# Changing a nanobody against RecX, step by step

The target is the regulatory protein RecX from Enterobacterales, or possibly one domain of it: VTQNYGQAQRIRSELMQKGVDKERILAAFENSEIDWCQLAKEVAQRKFSETLPVEWKEKAKVQRYLLYRGFFQEEIQSIYTDSVE

The starting nanobody, numbered sequentially rather than by an antibody scheme: QVQLQESGGGLVQAGGSLRLSCAVSGIIFSLSIMYWYRQAPGKQRELVAIIITEDNLEYADSAKGRFTISRDNTKNTVYLQMDNLKPEDTAVYYCNADFDDVEYWGQGTQVTVSS

In silico complex, binder last:
Amino acid sequence: VTQNYGQAQRIRSELMQKGVDKERILAAFENSEIDWCQLAKEVAQRKFSETLPVEWKEKAKVQRYLLYRGFFQEEIQSIYTDSVE
Amino acid sequence: QVQLQESGGGLVQAGGSLRLSCAVSGIIFSLSIMYWYRQAPGKQRELVAIIITEDNLEYADSAKGRFTISRDNTKNTVYLQMDNLKPEDTAVYYCNADFDDVEYWGQGTQVTVSS
Repeated sequence: VTQNYGQAQRIRSELMQKGVDKERILAAFENSEIDWCQLAKEVAQRKFSETLPVEWKEKAKVQRYLLYRGFFQEEIQSIYTDSVE
Repeated sequence: QVQLQESGGGLVQAGGSLRLSCAVSGIIFSLSIMYWYRQAPGKQRELVAIIITEDNLEYADSAKGRFTISRDNTKNTVYLQMDNLKPEDTAVYYCNADFDDVEYWGQGTQVTVSS
């Protein structure tokens, strides 16, 4: 399978928009070994920078982008949990 | 065409409250980041509050505990509830939207807090 994780993100976003509950969305991806928290971080870094912005205005842009890409709030918040800077 | 229209400003006594509104058209409002800024005479414009969603928002230190930002996506409107107003809150307040990496500005609304 050569499909990138971007297709998985789009599918998840579409399921959320159609009102599919979170548990069924997670079950739809049970065969994948996607670490969604790590993927959110990598997607954000690719779009913005390797060092994610911490200033509140720029941080908001990162979070909006990830919401659009179909990540859950806890996955988005996790991209900042291991930062000490 | 994108339009941001602030309202709700005016003159209020210290300790009073005001609620600012900013009605937005021409963008997909639910996908925007909304901001409130203010600029006092002779001072640099400063960011007061940011809202992405009702669960994802932040305030400047000067606003914490007194101001509340909120949004109503059914009315395409962002609000700033300002309580316990002080003379130092006197400024022109601007709403600002970031949609698709383009920023849009309102005309501003004057808030004057008398002592």

All structures and binding outcomes here are computed predictions, and none has been measured in an assay.

## Step 1: E58V/Y59S/E103Q

In the nanobody's CDR2, E58 rests against target W56 and Y59 grazes it, while E103 in CDR3 forms a salt bridge with target K57. With E58V/Y59S/E103Q in place, the binder is predicted to underperform the starting design, which remains the reference.

The variant has no reliable pose, so there are no new contacts to read. Removing two acids near a lysine, including its salt-bridge partner, is a plausible cost, but the three changes cannot be separated.

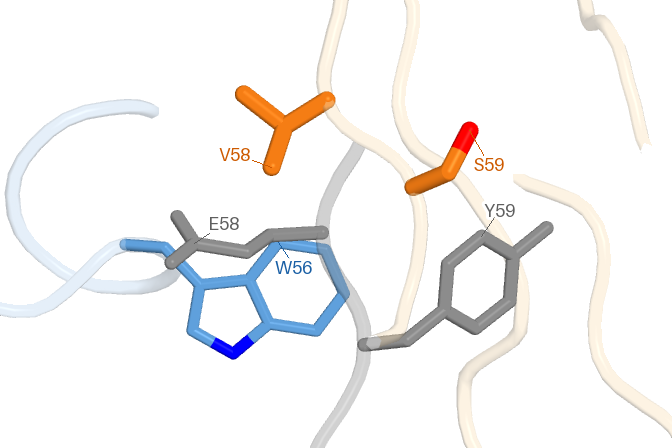
E58V and Y59S beside target W56, with old side chains in gray, new ones in orange and target residues in blue. These views use one predicted model apiece and draw its polar contacts as dashes; the text goes by what most predictions agree on, which may be fewer bonds.

## Step 2: L31M

Here L31M is examined, at a CDR1 leucine that only brushes target R64. Predicted binding is essentially unaffected, and the change is not kept.

M31 lies against target Y68, and a backbone hydrogen bond also links the two. A flexible methionine can fit well along an aromatic ring, yet these new contacts bring no clear benefit.

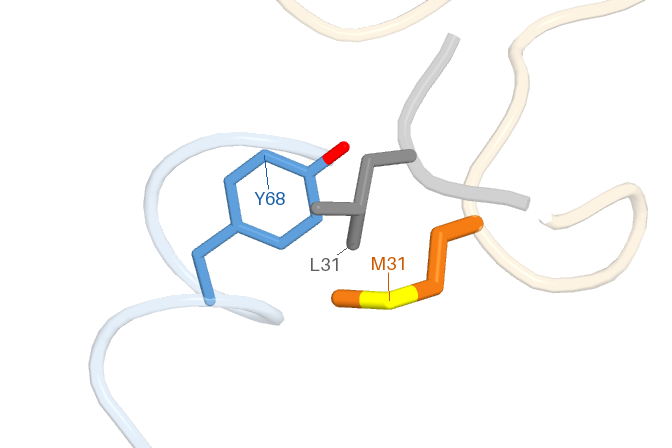
L31M next to target Y68.

## Step 3: E58T

Consider E58T, which replaces the glutamate lying against target W56. It tends to leave predicted binding alone, so the reference stays.

T58 still touches the tryptophan. This suggests that the position needs neither the charge nor the length of glutamate.

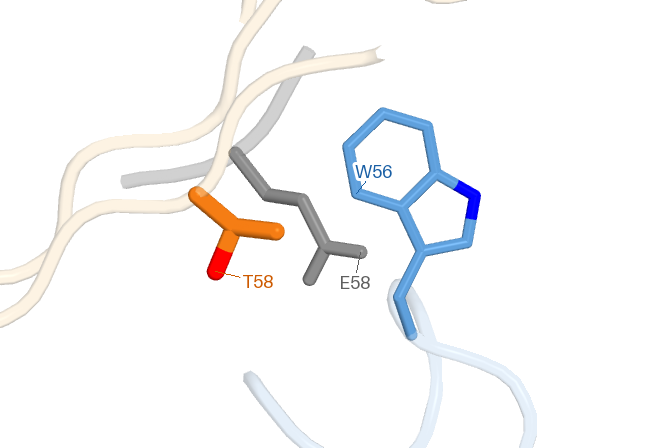
E58T next to target W56.

## Step 4: T53Y/D98R/D101E

T53 in CDR2 contacts target L67. In CDR3, D98 forms salt bridges with target K61 and R64 and a backbone hydrogen bond with R64, and D101 pairs with that same arginine. With T53Y/D98R/D101E in place, the modelled binder falls behind the reference, and the changes are dropped.

No dependable complex emerges. D98R is a likely suspect because it puts a positive charge beside two others, although the bulkier Y53 or longer E101 could contribute.

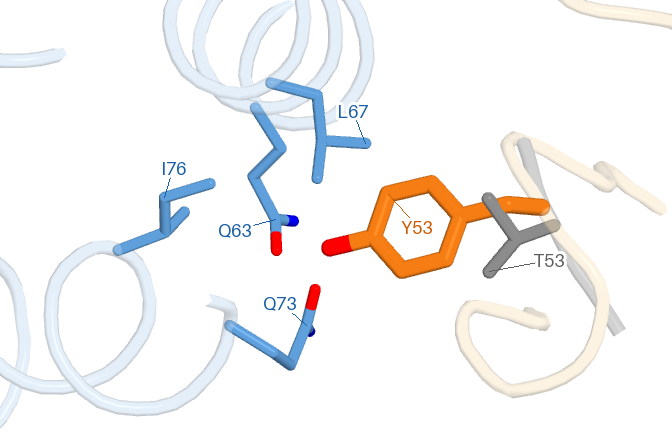
T53Y laid onto the reference pose, with target Q63, L67, Q73 and I76.

## Step 5: Y35Q/I52E/Y59I

This step examines Y35Q/I52E/Y59I. Y35 in CDR1 leans on target K57, I52 in CDR2 covers target A60 and Q63, and Y59 skims target W56. Computed binding is diminished, and the reference is unchanged.

The binder cannot be placed with confidence. Trading an aromatic ring and a hydrophobic branch for polar groups may weaken the packing along the target helix, particularly as burying a glutamate costs it its surrounding water.

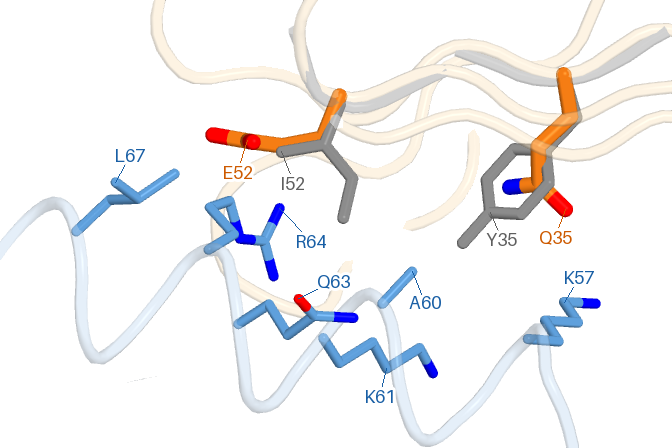
I52E and Y35Q laid onto the reference pose, with target K57, A60, K61, Q63, R64 and L67.

## Step 6: Y35E/N56R/Y59L

Consider Y35E/N56R/Y59L, which replaces the same tyrosines near target K57 and W56, along with the CDR2 asparagine that hydrogen-bonds to target Q63. It tends to worsen predicted binding and is set aside.

Again the pose is uncertain. An acid near K57 looks attractive on paper, but any benefit may be outweighed by losing the ring or by bringing a long arginine toward a basic surface.

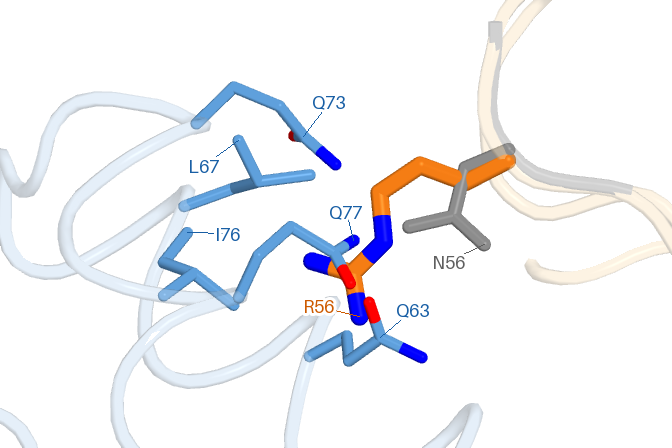
N56R laid onto the reference pose, with target Q63, L67, Q73, I76 and Q77.

## Step 7: D98Y

D98 is the CDR3 acid paired with target K61 and R64. With D98Y in place, the binder is predicted to outperform the reference, and it becomes the new one.

Y98 lies against target K61. Elsewhere, binder Y35 gains a hydrogen bond to the backbone of target K57, and binder N96 also bonds to that lysine. The gain comes despite the loss of the D98 and D101 salt bridges, and despite binder E103 moving near the like-charged target E58. Exposed salt bridges are often worth little in water, so a ring covering the lysine's hydrocarbon stem, together with the new hydrogen bonds, may be the better trade.

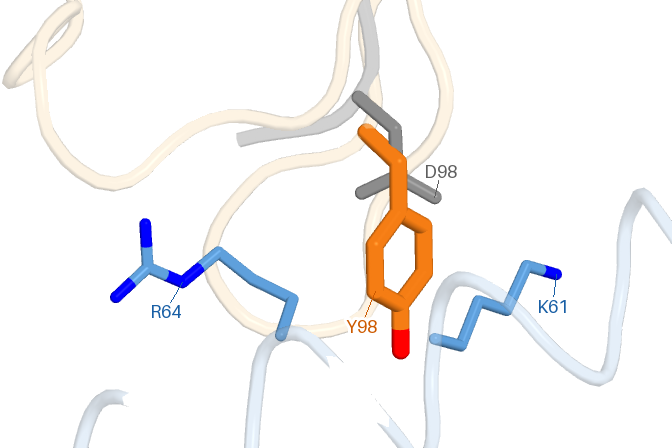
D98Y with target K61 and R64.

## Step 8: I33L

Here I33L is examined, at a CDR1 residue nestled against target A60, K61 and R64. Modelled binding is diminished by it, so I33 stays.

Leucine touches the same residues, and binder S30 even adds a backbone hydrogen bond with target R64. The contacts do not explain the loss, though leucine's different branching may fit this spot less well.

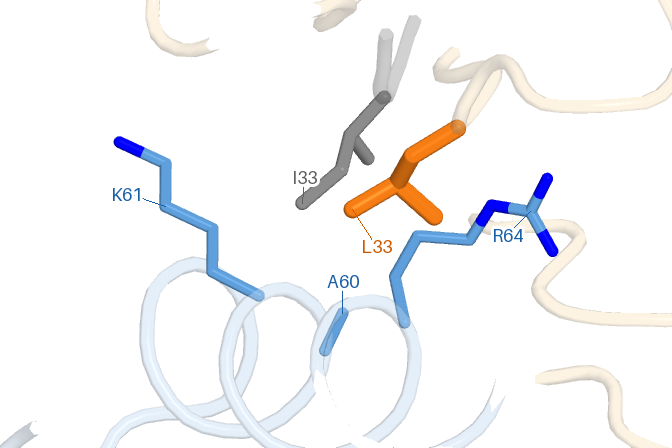
I33L with target A60, K61 and R64.

## Step 9: Y98K

Consider Y98K, which removes the ring resting on target K61. It worsens predicted binding sharply, and Y98 is retained.

No convincing pose remains. Since aspartate and tyrosine both support a complex here, the likely problem is positive charge beside target K61 and R64. That also fits the result for the variant containing D98R.

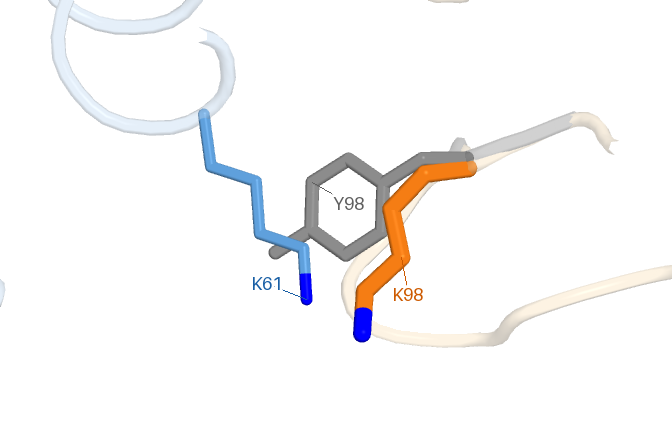
Y98K laid onto the reference pose, with target K61.

## Step 10: N56W/E58L/Y98D

In the reference, binder N56 hydrogen-bonds to target Q63 and Q73, binder E58 meets target W56, and Y98 covers target K61. With N56W/E58L/Y98D in place, the binder is predicted to fall far short of the reference and is discarded.

Its placement is unreliable. Y98D undoes the earlier gain, and tryptophan probably cannot reproduce the small asparagine's bonds to the two glutamines. The share due to E58L is unknown.

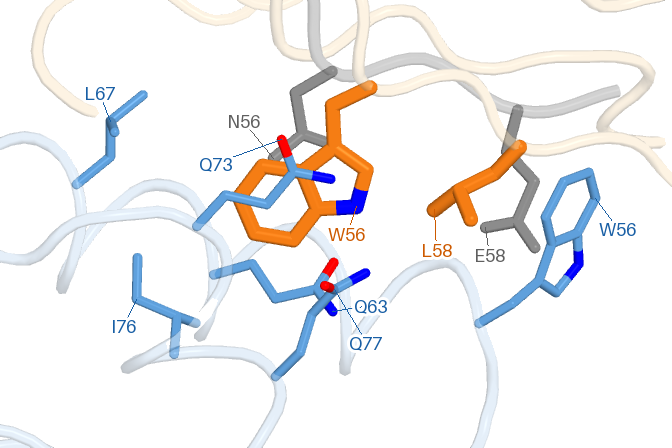
N56W and E58L with target W56, Q63, L67, Q73, I76 and Q77.

## Step 11: S30R/L31M/I33A

The changes examined here all fall in CDR1. S30 grazes target R64, L31 grazes R64 and Y68, and I33 sits against target A60, K61 and R64. Predicted binding is enhanced by S30R/L31M/I33A, and the variant becomes the reference.

The pose shifts and takes in another patch of the target. R30 hydrogen-bonds to the backbone of target M16 and Q17 and touches G19 in the adjoining loop. M31 fits against target M16, Q17 and Y68, and binder I28 reaches Q17. A33 keeps contact only with target R64. Binder Y35 and Y37 let go of target K57, with Y35 now bonding to R64, while I52 picks up target L67.

A smaller residue at 33 may let the nanobody settle where arginine can reach backbone carbonyls. L31M alone was neutral in the starting design, and no single change can be given the credit here.

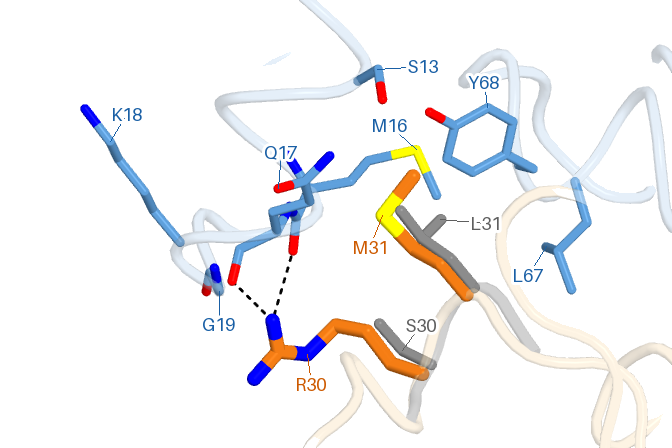
L31M and S30R, with the old binder laid onto the new pose, beside target S13, M16, Q17, K18, G19, L67 and Y68.

## Step 12: I52Y/Y98K/D101F

Binder I52 now contacts target A60, Q63, R64 and L67, Y98 rests on R64, and D101 has no consistent partner. Consider I52Y/Y98K/D101F, which makes computed binding much worse and is not kept.

There is no trustworthy pose to inspect. Y98K was already very damaging before the shift and may be enough to explain this, while tyrosine could also overfill the space around position 52.

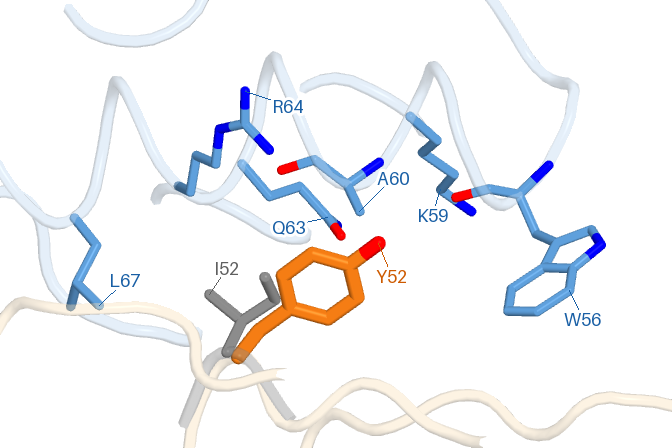
I52Y laid onto the reference pose, with target W56, K59, A60, Q63, R64 and L67.

## Step 13: A33D

Binder A33 sits against target R64. With A33D in place, the binder is predicted to underperform the reference by a wide margin, so alanine stays.

A salt bridge might seem available, but no credible complex forms. The site is probably too enclosed for a carboxylate, which would shed water without necessarily reaching the arginine's charged tip.

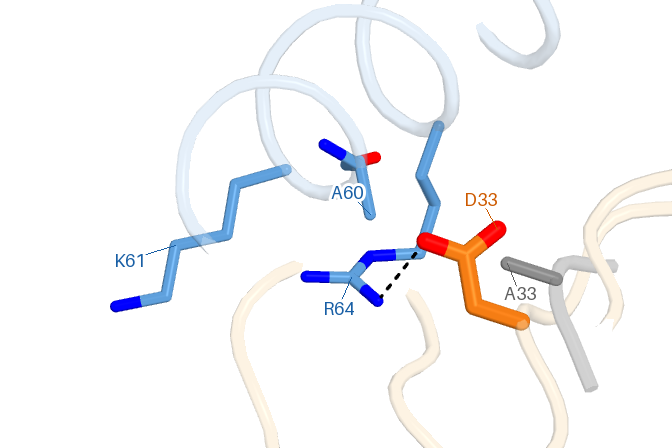
A33D with target A60, K61 and R64.

## Step 14: F99Y

Here F99Y is examined, at a CDR3 ring that lies against target Y68. Modelled binding is about the same, and the reference keeps F99.

Y99 preserves the ring contact, so the hydroxyl appears to add little. Binder R30 gains packing with target M16 and a hydrogen bond to the backbone of target V20, without a clear payoff.

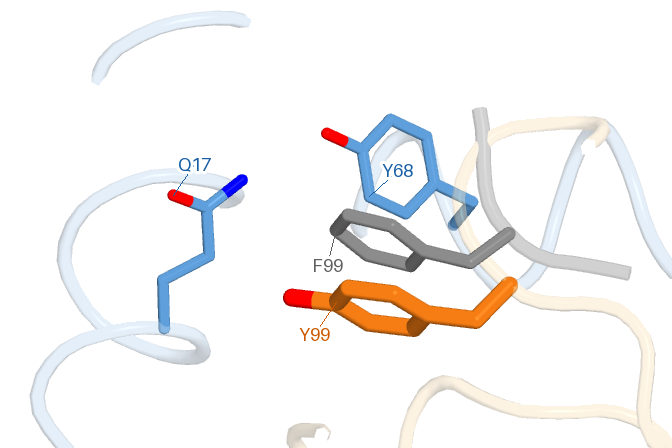
F99Y with target Q17 and Y68.

## Step 15: M31Q/D55S/E58D

M31 is tucked against target M16, Q17 and Y68, while in CDR2, D55 skims target Q73 and E58 leans on target W56. Consider M31Q/D55S/E58D, which greatly worsens predicted binding and leaves the reference as it is.

The pose becomes uncertain. Glutamine is close to methionine in size, but its polar amide may suit that partly hydrophobic patch poorly. Aspartate at 58 also offers the tryptophan less nonpolar surface.

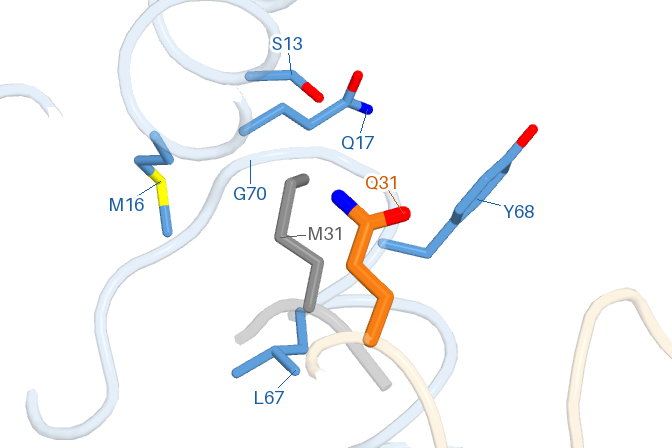
M31Q with target S13, M16, Q17, L67, Y68 and G70.

## Step 16: D55S/E58T/D100G

Binder D55 lightly touches target Q73, binder E58 rests on target W56, and D100 in CDR3 both contacts and hydrogen-bonds to target Y68. With D55S/E58T/D100G in place, the binder is predicted to outperform the reference, and all three changes are kept.

S55 still only skims Q73, T58 maintains the W56 contact, and G100 loses the hydrogen bond and hardly reaches Y68. These contacts do not account for the gain. Fewer acids at the rim or a more adaptable CDR3 might help. Because D55S is tolerated here, suspicion for the previous step falls more on M31Q or E58D.

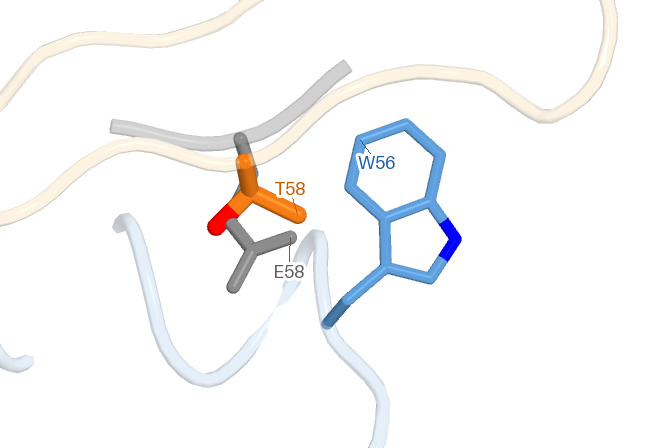
E58T beside target W56.

## The resulting design

The best design overall carries S30R/L31M/I33A/D55S/E58T/D98Y/D100G. It is predicted to bind far better than the start, with a confidently modelled interface.

Its sequence: QVQLQESGGGLVQAGGSLRLSCAVSGIIFRMSAMYWYRQAPGKQRELVAIIITESNLTYADSAKGRFTISRDNTKNTVYLQMDNLKPEDTAVYYCNAYFGDVEYWGQGTQVTVSS

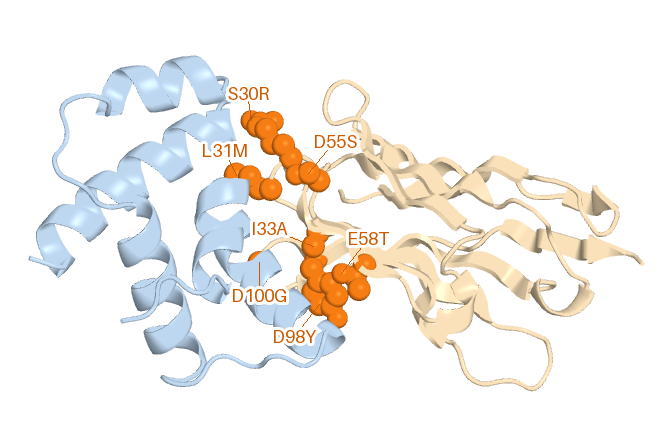
The whole final complex, with the target in pale blue, the binder in pale orange and side chains that differ from the start as orange spheres.

## What RecX wants from a binder

The predictions favor packing against the helical face from target W56 to Y68, even though its lysines and arginine seem to invite salt bridges. Target R64 is central, surrounded by the binder's small A33, hydrophobic I52, aromatic Y98 and hydrogen-bonding Y35. Of these, tyrosine at 98 has the most direct support, since it improves predicted binding as a single change.

On one side, binder L47, I50, T58 and A60 cover target W56, and either threonine or glutamate serves at 58. The small polar T53 and N56 hydrogen-bond to target Q73. On the other side, the favored CDR1 reaches target M16 and Q17 with arginine at 30 and methionine at 31, a benefit seen only together with alanine at 33. M31 and an aromatic at 99, either phenylalanine or tyrosine, hold target Y68.

The predictions argue against a positive charge at binder position 98, and against aspartate or leucine at 33. More tentatively, because these changes came in groups, they disfavor charged or larger residues at 52, bulky ones at 56, a polar one at 31 and loss of the ring at 35.